Editing a minibinder against a Hymenobacteraceae TetR family regulator

The binder covered a mostly helical surface on a TetR family transcriptional regulator from Hymenobacteraceae, where exposed hydrophobic side chains lay among polar ones. Every structure and binding effect described here was predicted by computation, and none was measured.

Target sequence: MVLSETILARLLQVFRREGIERYTEEELAQQVGVQKHDLEELFADKADMVRKVVAYDFKEQEKQDELLLQKAANPVEEIILLLQNGIQELKTVNPAYIADLQQHYPEVWQLCLERLGTYNYHLNLNVINKGILQGYFRKDINLQLVVKIILEQFNMLINPTIFPPERYELGEVFRSVYLYYVRGICTEQGGKLAEEYFSRNNI

Starting binder, 82 residues: MTKEEKAKIMKEAKDDFYENDGKISKEQFEVLIKILKELAESDEKNYDFLEDLYEKLSEGGDDYDSSVVYQALMAAIELLEE

Predicted complex (target, then binder):
């Protein structure tokens, strides 16, 4: 890892923990253990810093996705792992991070939306497509619609207006929304793999 | 062409797809259609699925759905490499 990636990783942890606007650039330098001039050499301004930290986050998430898929024994496990990981990541992120992107860095937020509609869409499409070809998911599903629904379900699942956390536990909502949906697109063979995975992992 | 040569061509088309905003060349598109037809004819288990896929691509005319192109490329690669 090069020195600039170390600084990006530390900045990312601060942003995910506290949000972006919590700290000035001077305070960010202190949080990540560098001088302000070190940040000024790497970043033209704070917007440039935010853009580069978010781009770093994208690359790290892609590496994580590859590792998750390598650990999975089949496409049924792959889709379940991707969905679980997405929810777990959101549980660890301070909502201020997303809110600050939306309100103060709309160009960077637009990049996030474009990534969801391209990278995340294609990642999930590829996994389900592979599962169809291997006989674990039904061949009669509308693949493009299924993938869109899965991604929109993510937004519904995390919306505190729809599922207030004082009344709904996120893990329970995840099981009811995603695991039933995944079972619904499975063949009999895929369904057996899903049940084995749920049993092995106490889901 | 061998299975390996076909897979290489499809992977190159996938890389071009990403670099060209979801578009591949007309030549790559025609090769994709041919490969899907060949795979459908040799794979009874996936025949209906693959036939539906290349029919969707063939019906697209001058403005095909990039999501269907991506699905088709990934299906071809998966089957050619198994």
């Amino acid at each position: 890892m090069v020195l600039s990636e170390t600084i990006l990783a530390r900045l990312l942890q601060v942003f995910r923990r506290e949000g972006i606007e919590r700290y000035t650039e001077e305070e960010l330098a202190q949080q990540v253990g560098v001088q302000k001039h070190d940040l000024e050499e790497l970043f033209a301004d704070k917007a440039d810093m935010v853009r580069k930290v978010v781009a770093y986050d994208f690359k790290e998430q892609e590496k994580q996705d590859e590792l998750l898929l390598q650990k999975a024994a089949n496409p049924v496990e792959e889709i379940i792992l991707l969905l679980q990981n997405g929810i777990q990541e959101l549980k660890t992120v301070n909502p201020a991070y997303i809110a600050d992107l939306q309100q103060h860095y709309p160009e960077v937020w637009q990049l996030c939306l474009e990534r969801l509609g391209t990278y995340n869409y294609h990642l999930n499409l590829n996994v389900i497509n592979k599962g169809i070809l291997q006989g674990y998911f039904r061949k009669d599903i509308n693949l493009q619609l299924v993938v869109k629904i899965i991604l929109e379900q993510f937004n519904m699942l995390i919306n505190p207006t729809i599922f207030p956390p004082e009344r709904y536990e996120l893990g329970e909502v995840f099981r009811s929304v995603y695991l039933y949906y995944v079972r619904g697109i499975c063949t009999e063979q895929g369904g057996k793999l899903a049940e084995e995975y749920f049993s092995r992992n106490n889901i | 062409m061998t299975k390996e040569e076909k897979a290489k061509i499809m992977k190159e088309a996938k890389d071009d797809f990403y670099e060209n905003d979801g578009k591949i060349s007309k030549e790559q598109f025609e090769v994709l259609i041919k490969i899907l037809k060949e795979l459908a004819e040799s794979d009874e288990k996936n025949y209906d699925f693959l036939e539906d896929l290349y029919e969707k691509l063939s019906e697209g005319g001058d403005d095909y759905d990039s999501s269907v192109v991506y699905q088709a490329l990934m299906a071809a690669i998966e089957l050619l490499e198994e």

On the target, one helix presented Tyr121, His122, Leu125, Asn126, Asn129, Lys130, Ile132, Leu133 and Gln134. Lys139 followed in a loop, then Leu143 and Gln144 in another helix. The binder met this surface mainly with helix 4, joined by helices 1 and 3 and a loop. A script chose the edits, and each trial was made from and compared with the best design up to that point, called the parent sequence.

Trial 1. Phe17His in helix 1 was combined with Ser67Thr in helix 4. Phe17 had rested against the target's His122, while Ser67 had packed against and hydrogen-bonded to the target's Tyr121. The variant scored far below the parent sequence and was dropped. It had no reliably predicted binding mode. A more polar ring at 17 or a branched side chain at 67 may have fitted poorly, but the two effects could not be separated.

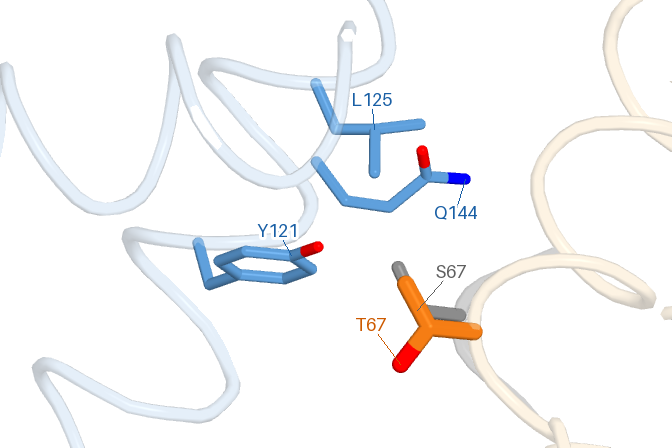
Ser67Thr near target Tyr121, Leu125 and Gln144, with the old side chain in gray, the new one in orange and target residues in blue. Here and below, any dashes link polar atoms that lie close in one sampled model; the text counts only contacts that most of the models share.

Trial 2. Val68Ser changed a helix 4 residue that had only grazed the target's Gln144. The edit was expected to reduce affinity greatly and was not kept. The complex could no longer be modelled with confidence. So small a contact did not explain this; valine may instead have supported the binder's own packing.

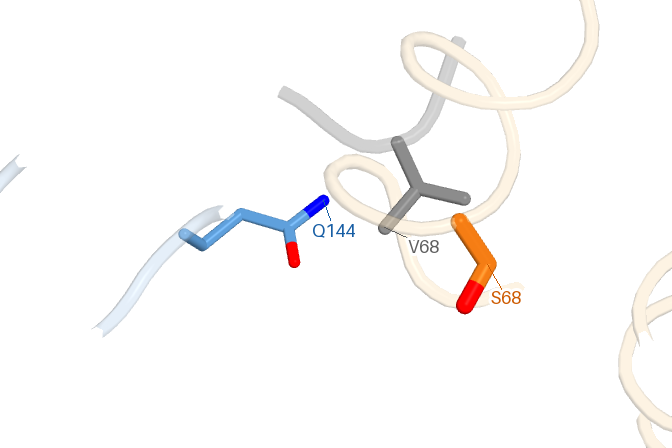
Val68Ser beside target Gln144.

Trial 3. Ala75Met and Leu79Met put two methionines in helix 4. Ala75 had lightly touched the target's Asn129 and Leu133, and Leu79 had leaned on Leu133. By the score, the pair was far inferior, and the parent sequence stood. No dependable placement emerged. Methionine may have been too long for the space at 75, although the edit at 79 could also have been responsible.

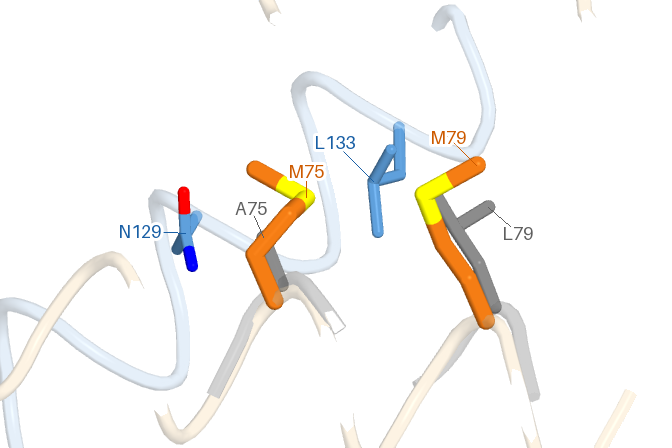
Ala75Met and Leu79Met with target Asn129 and Leu133.

Trial 4. Phe49Tyr added a hydroxyl to a helix 3 ring that had lain against the target's Ile132 and Leu133. This design scored above the parent sequence and replaced it. Tyr49 kept both hydrophobic contacts and formed a hydrogen bond to the target's Asn129. Elsewhere, the binder's Gln71 lost its side-chain bond to Asn129, and Ser67 gained one to the target's Gln144. Tyrosine probably suited the site because it could cover the nonpolar patch and reach the amide beside it.

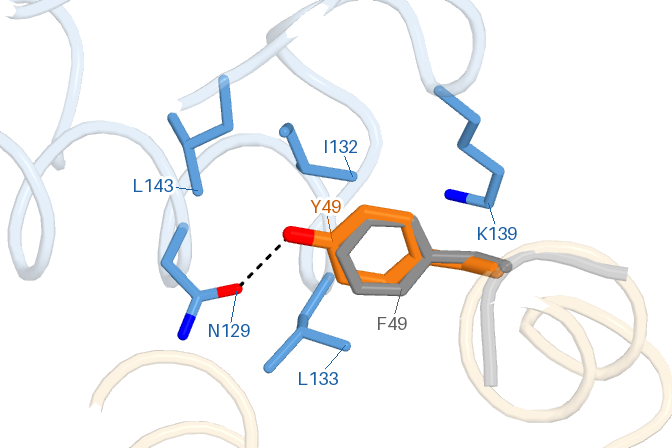
Phe49Tyr among target Asn129, Ile132, Leu133, Lys139 and Leu143.

Trial 5. Glu55Asp in helix 3 came with Met74Ile in helix 4. Glu55 had made no lasting contact with the target, whereas Met74 had packed against the target's Asn126. Together the edits were expected to hurt binding badly, and both were discarded. The binder's position became uncertain. Branched isoleucine may have lacked methionine's flexible reach, but aspartate, which is less favorable in helices than glutamate, could have contributed.

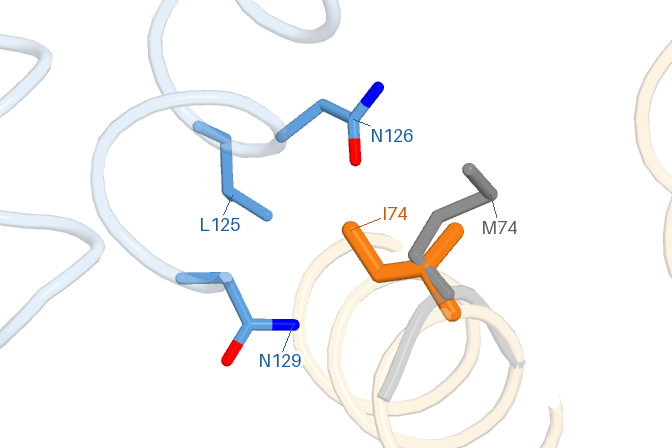
Met74Ile near target Leu125, Asn126 and Asn129.

Trial 6. Asn46Gln lengthened a loop residue by one methylene. Asn46 had packed against the target's Leu133 and hydrogen-bonded to both the Leu133 backbone and Lys139. The result was inferior by the score and was set aside. Gln46 made the same contacts, so they did not account for the decline. The longer side chain may have paid more in lost flexibility to hold them.

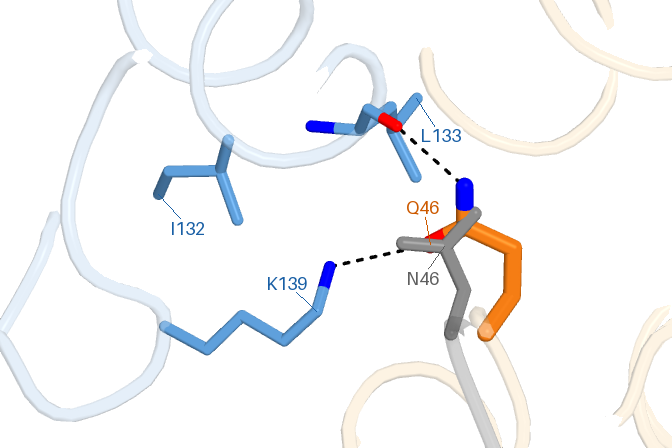
Asn46Gln with target Ile132, Leu133 and Lys139.

Trial 7. Gln71Met and Glu78Tyr both fell in helix 4. Gln71 had touched the target's Leu125 and Leu143, with hydrogen bonds to Gln144 and, through the backbone, Asn129. Glu78 had packed against the target's Lys130 and Leu133 and bonded to Gln134. A large reduction in affinity was expected, so neither edit was retained. Met71 touched Gln144 without bonding to it, while the binder's Asp65 picked up a bond there. Tyr78 kept the Gln134 bond but left Lys130, and the binder's Leu79 lost Leu133. The missing amide at 71 or crowding by the ring at 78 may have been the cause.

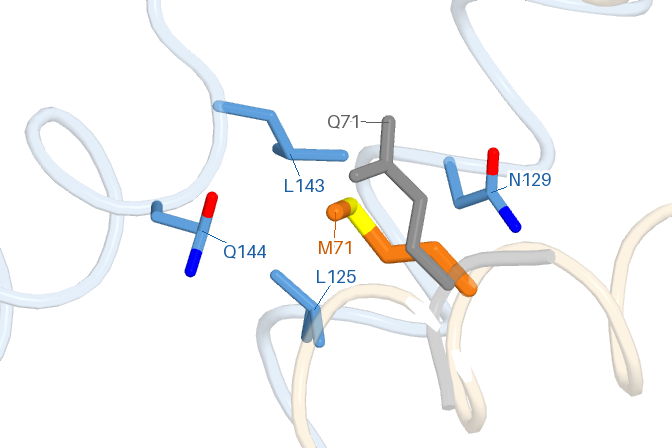
Gln71Met among target Leu125, Asn129, Leu143 and Gln144.

Trial 8. Asn46Tyr placed an aromatic ring in the loop, where asparagine had bridged the target's Leu133 backbone and Lys139. It scored far below the parent sequence, which stayed unchanged. No trustworthy bound structure was obtained. Taken with the glutamine result, this suggested that the site preferred a compact amide to anything larger.

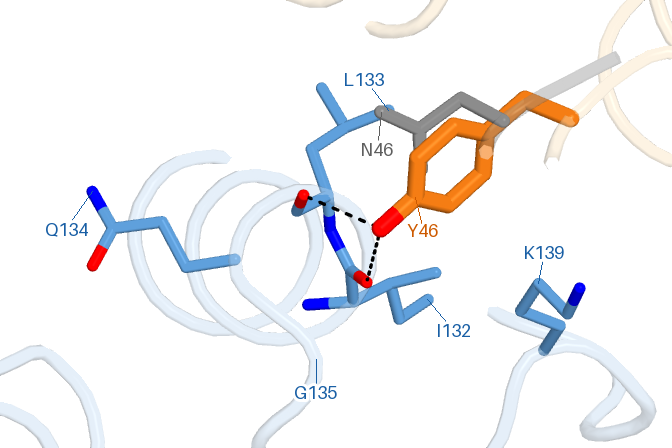
Asn46Tyr near target Ile132, Leu133, Gln134, Gly135 and Lys139.

Trial 9. Ser67Glu and Tyr70Thr altered neighboring turns of helix 4. Ser67 had packed against the target's Tyr121 and bonded to it and to Gln144; Tyr70 had covered the target's His122 and Leu125. The double edit was expected to hurt considerably and went no further. Glu67 left Tyr121 for packing and a backbone hydrogen bond with Gln144, and Thr70 reached only Leu125. The binder's Tyr18 replaced Phe17 against His122. Thinner coverage of Tyr121 and His122 was a plausible reason, with neither edit's share known.

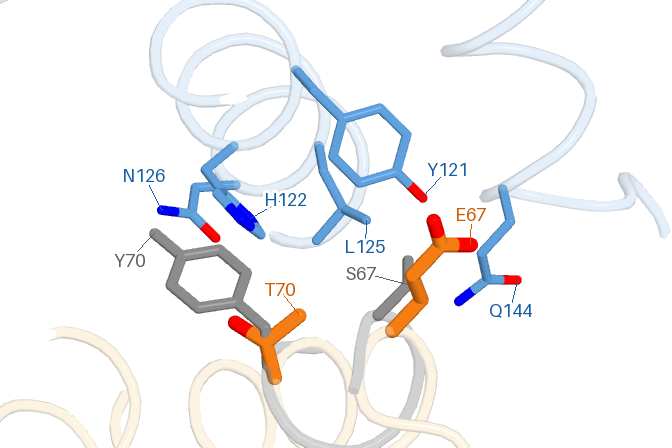
Ser67Glu and Tyr70Thr with target Tyr121, His122, Leu125, Asn126 and Gln144.

Trial 10. Asp43His in a loop accompanied Tyr70Phe in helix 4. Asp43 had no steady partner on the target, and Tyr70 had lain over the target's His122 and Leu125. The pair was superior by the score, and both edits entered the parent sequence. His43 also made no steady contact. Phe70 kept the earlier contacts and added the target's Asn126. Removing a hydroxyl with no evident bonding partner may have let the ring settle closer, though the lost negative charge at 43 could also have mattered.

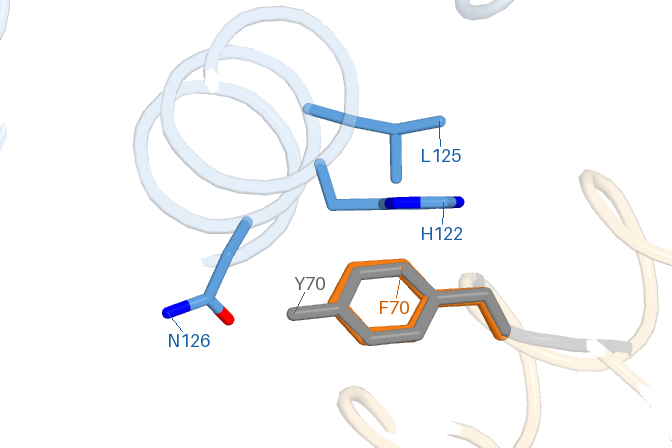
Tyr70Phe against target His122, Leu125 and Asn126.

Trial 11. Tyr49Ile exchanged the helix 3 ring for a branched aliphatic side chain. Tyr49 had bonded to the target's Asn129 while packing against Ile132 and Leu133. The variant was far inferior by the score, and tyrosine stayed. Ile49 touched Ile132 and Lys139 but lost Leu133 and Asn129, and the binder's Ser67 lost its bond to Gln144. Hydrophobicity alone seemed insufficient without the reach of a large ring.

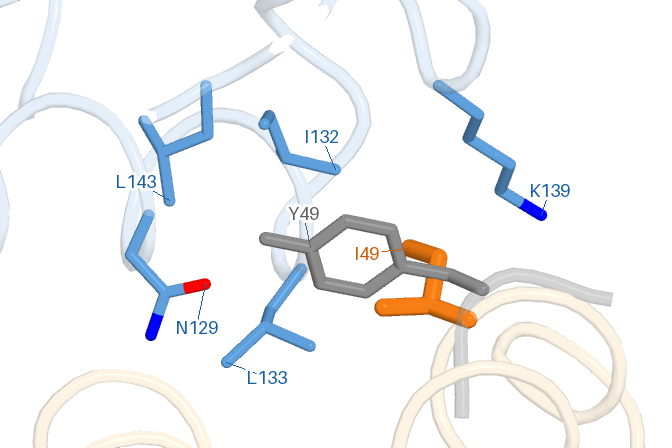
Tyr49Ile among target Asn129, Ile132, Leu133, Lys139 and Leu143.

Trial 12. Lys45Met removed the charge from a loop residue that had brushed the target's Leu133, Gln134 and Lys139. It was expected to reduce affinity and was not adopted. Met45 still skimmed Leu133 and Lys139 but no longer Gln134. These faint contacts gave no clear explanation; a largely exposed position may simply have suited lysine better.

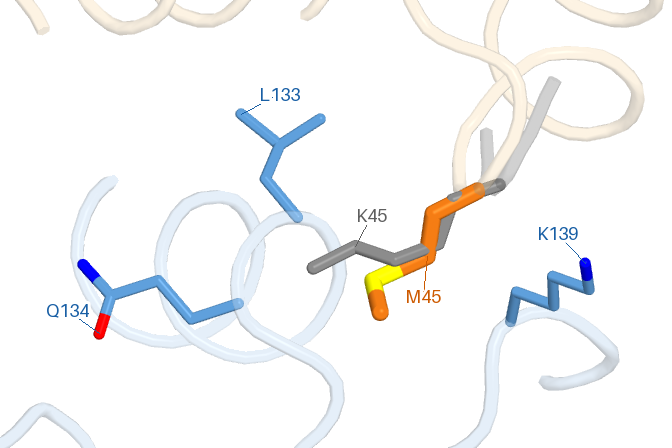
Lys45Met beside target Leu133, Gln134 and Lys139.

Trial 13. Tyr49His put a smaller, more polar ring where tyrosine had joined the target's Asn129, Ile132 and Leu133. The design scored far below the parent sequence and was abandoned. Like isoleucine, His49 touched only Ile132 and Lys139, and this time the binder shifted. Its Asn46 stopped packing against Leu133 and its Ser67 left Tyr121, while Tyr18 met the target's His122 and Phe70 reached Leu143 and Gln144. Covering Leu133 from position 49, as phenylalanine and tyrosine both had, appeared to help anchor the binder.

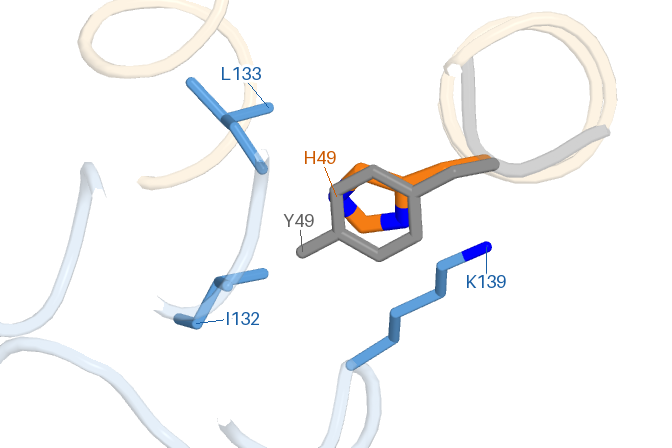
Tyr49His with target Ile132, Leu133 and Lys139, the old binder superimposed on the new pose.

Trial 14. Glu78Lys reversed a charge in helix 4. Glu78 had lain against the target's Lys130 and Leu133 and hydrogen-bonded to Gln134. The variant scored about level with the parent sequence, so glutamate remained. Lys78 kept only the Leu133 contact. This implied that the Lys130 and Gln134 interactions added little, perhaps because water competed for them.

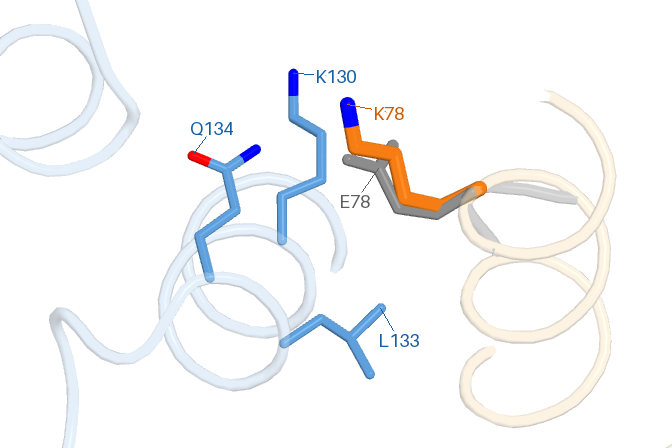
Glu78Lys near target Lys130, Leu133 and Gln134.

Trial 15. Ala75Ser added a hydroxyl to a helix 4 residue that by then packed against the target's Leu133. The edit was expected to enhance affinity and was carried forward. Ser75 traded that packing for a hydrogen bond to the target's Asn129. The binder's Gln71 lost its backbone bond to Asn129, and Ser67 lost its bonds to Tyr121 and Gln144. Serine was probably small enough to fit while giving Asn129 a well-placed partner, outweighing those losses.

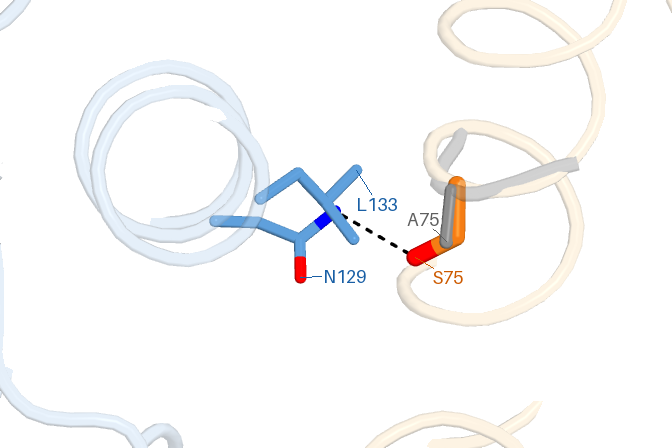
Ala75Ser with target Asn129 and Leu133.

The best design overall carried Asp43His, Phe49Tyr, Tyr70Phe and Ala75Ser. It scored far above the starting binder, and its interface was predicted with confidence.

Final sequence: MTKEEKAKIMKEAKDDFYENDGKISKEQFEVLIKILKELAESHEKNYDYLEDLYEKLSEGGDDYDSSVVFQALMSAIELLEE

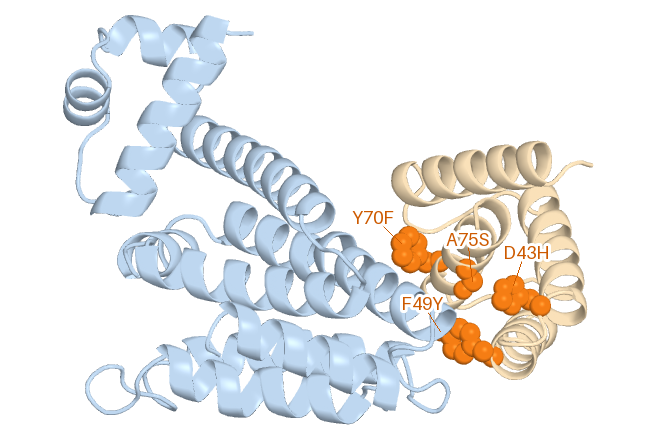
The final complex, with the target in pale blue, the binder in pale orange and side chains that differ from the start as orange spheres.

For this target, the predictions favored hydrophobic cover of Ile132 and Leu133 combined with hydrogen bonds to the neighboring Asn129. On the binder, that meant a large ring at 49, preferably tyrosine, and a small hydroxyl-bearing residue at 75. They also favored asparagine at 46, linking the Leu133 backbone to Lys139, and, on the evidence of paired edits, phenylalanine at 70 over His122, Leu125 and Asn126.

The remaining contacts came from the binder's Phe17 on His122, Ser67 on Tyr121, Gln71 on Leu143 and Gln144, Met74 on Asn126, Leu79 on Leu133, and Glu78 on Lys130, Leu133 and Gln134. Position 78 tolerated a charge reversal. The others were changed only in pairs that scored poorly, so keeping them was the cautious choice. The predictions argued against isoleucine or histidine at 49 and larger side chains at 46. They also disfavored serine at 68 and methionine at 45, even though the original residues there hardly reached the target.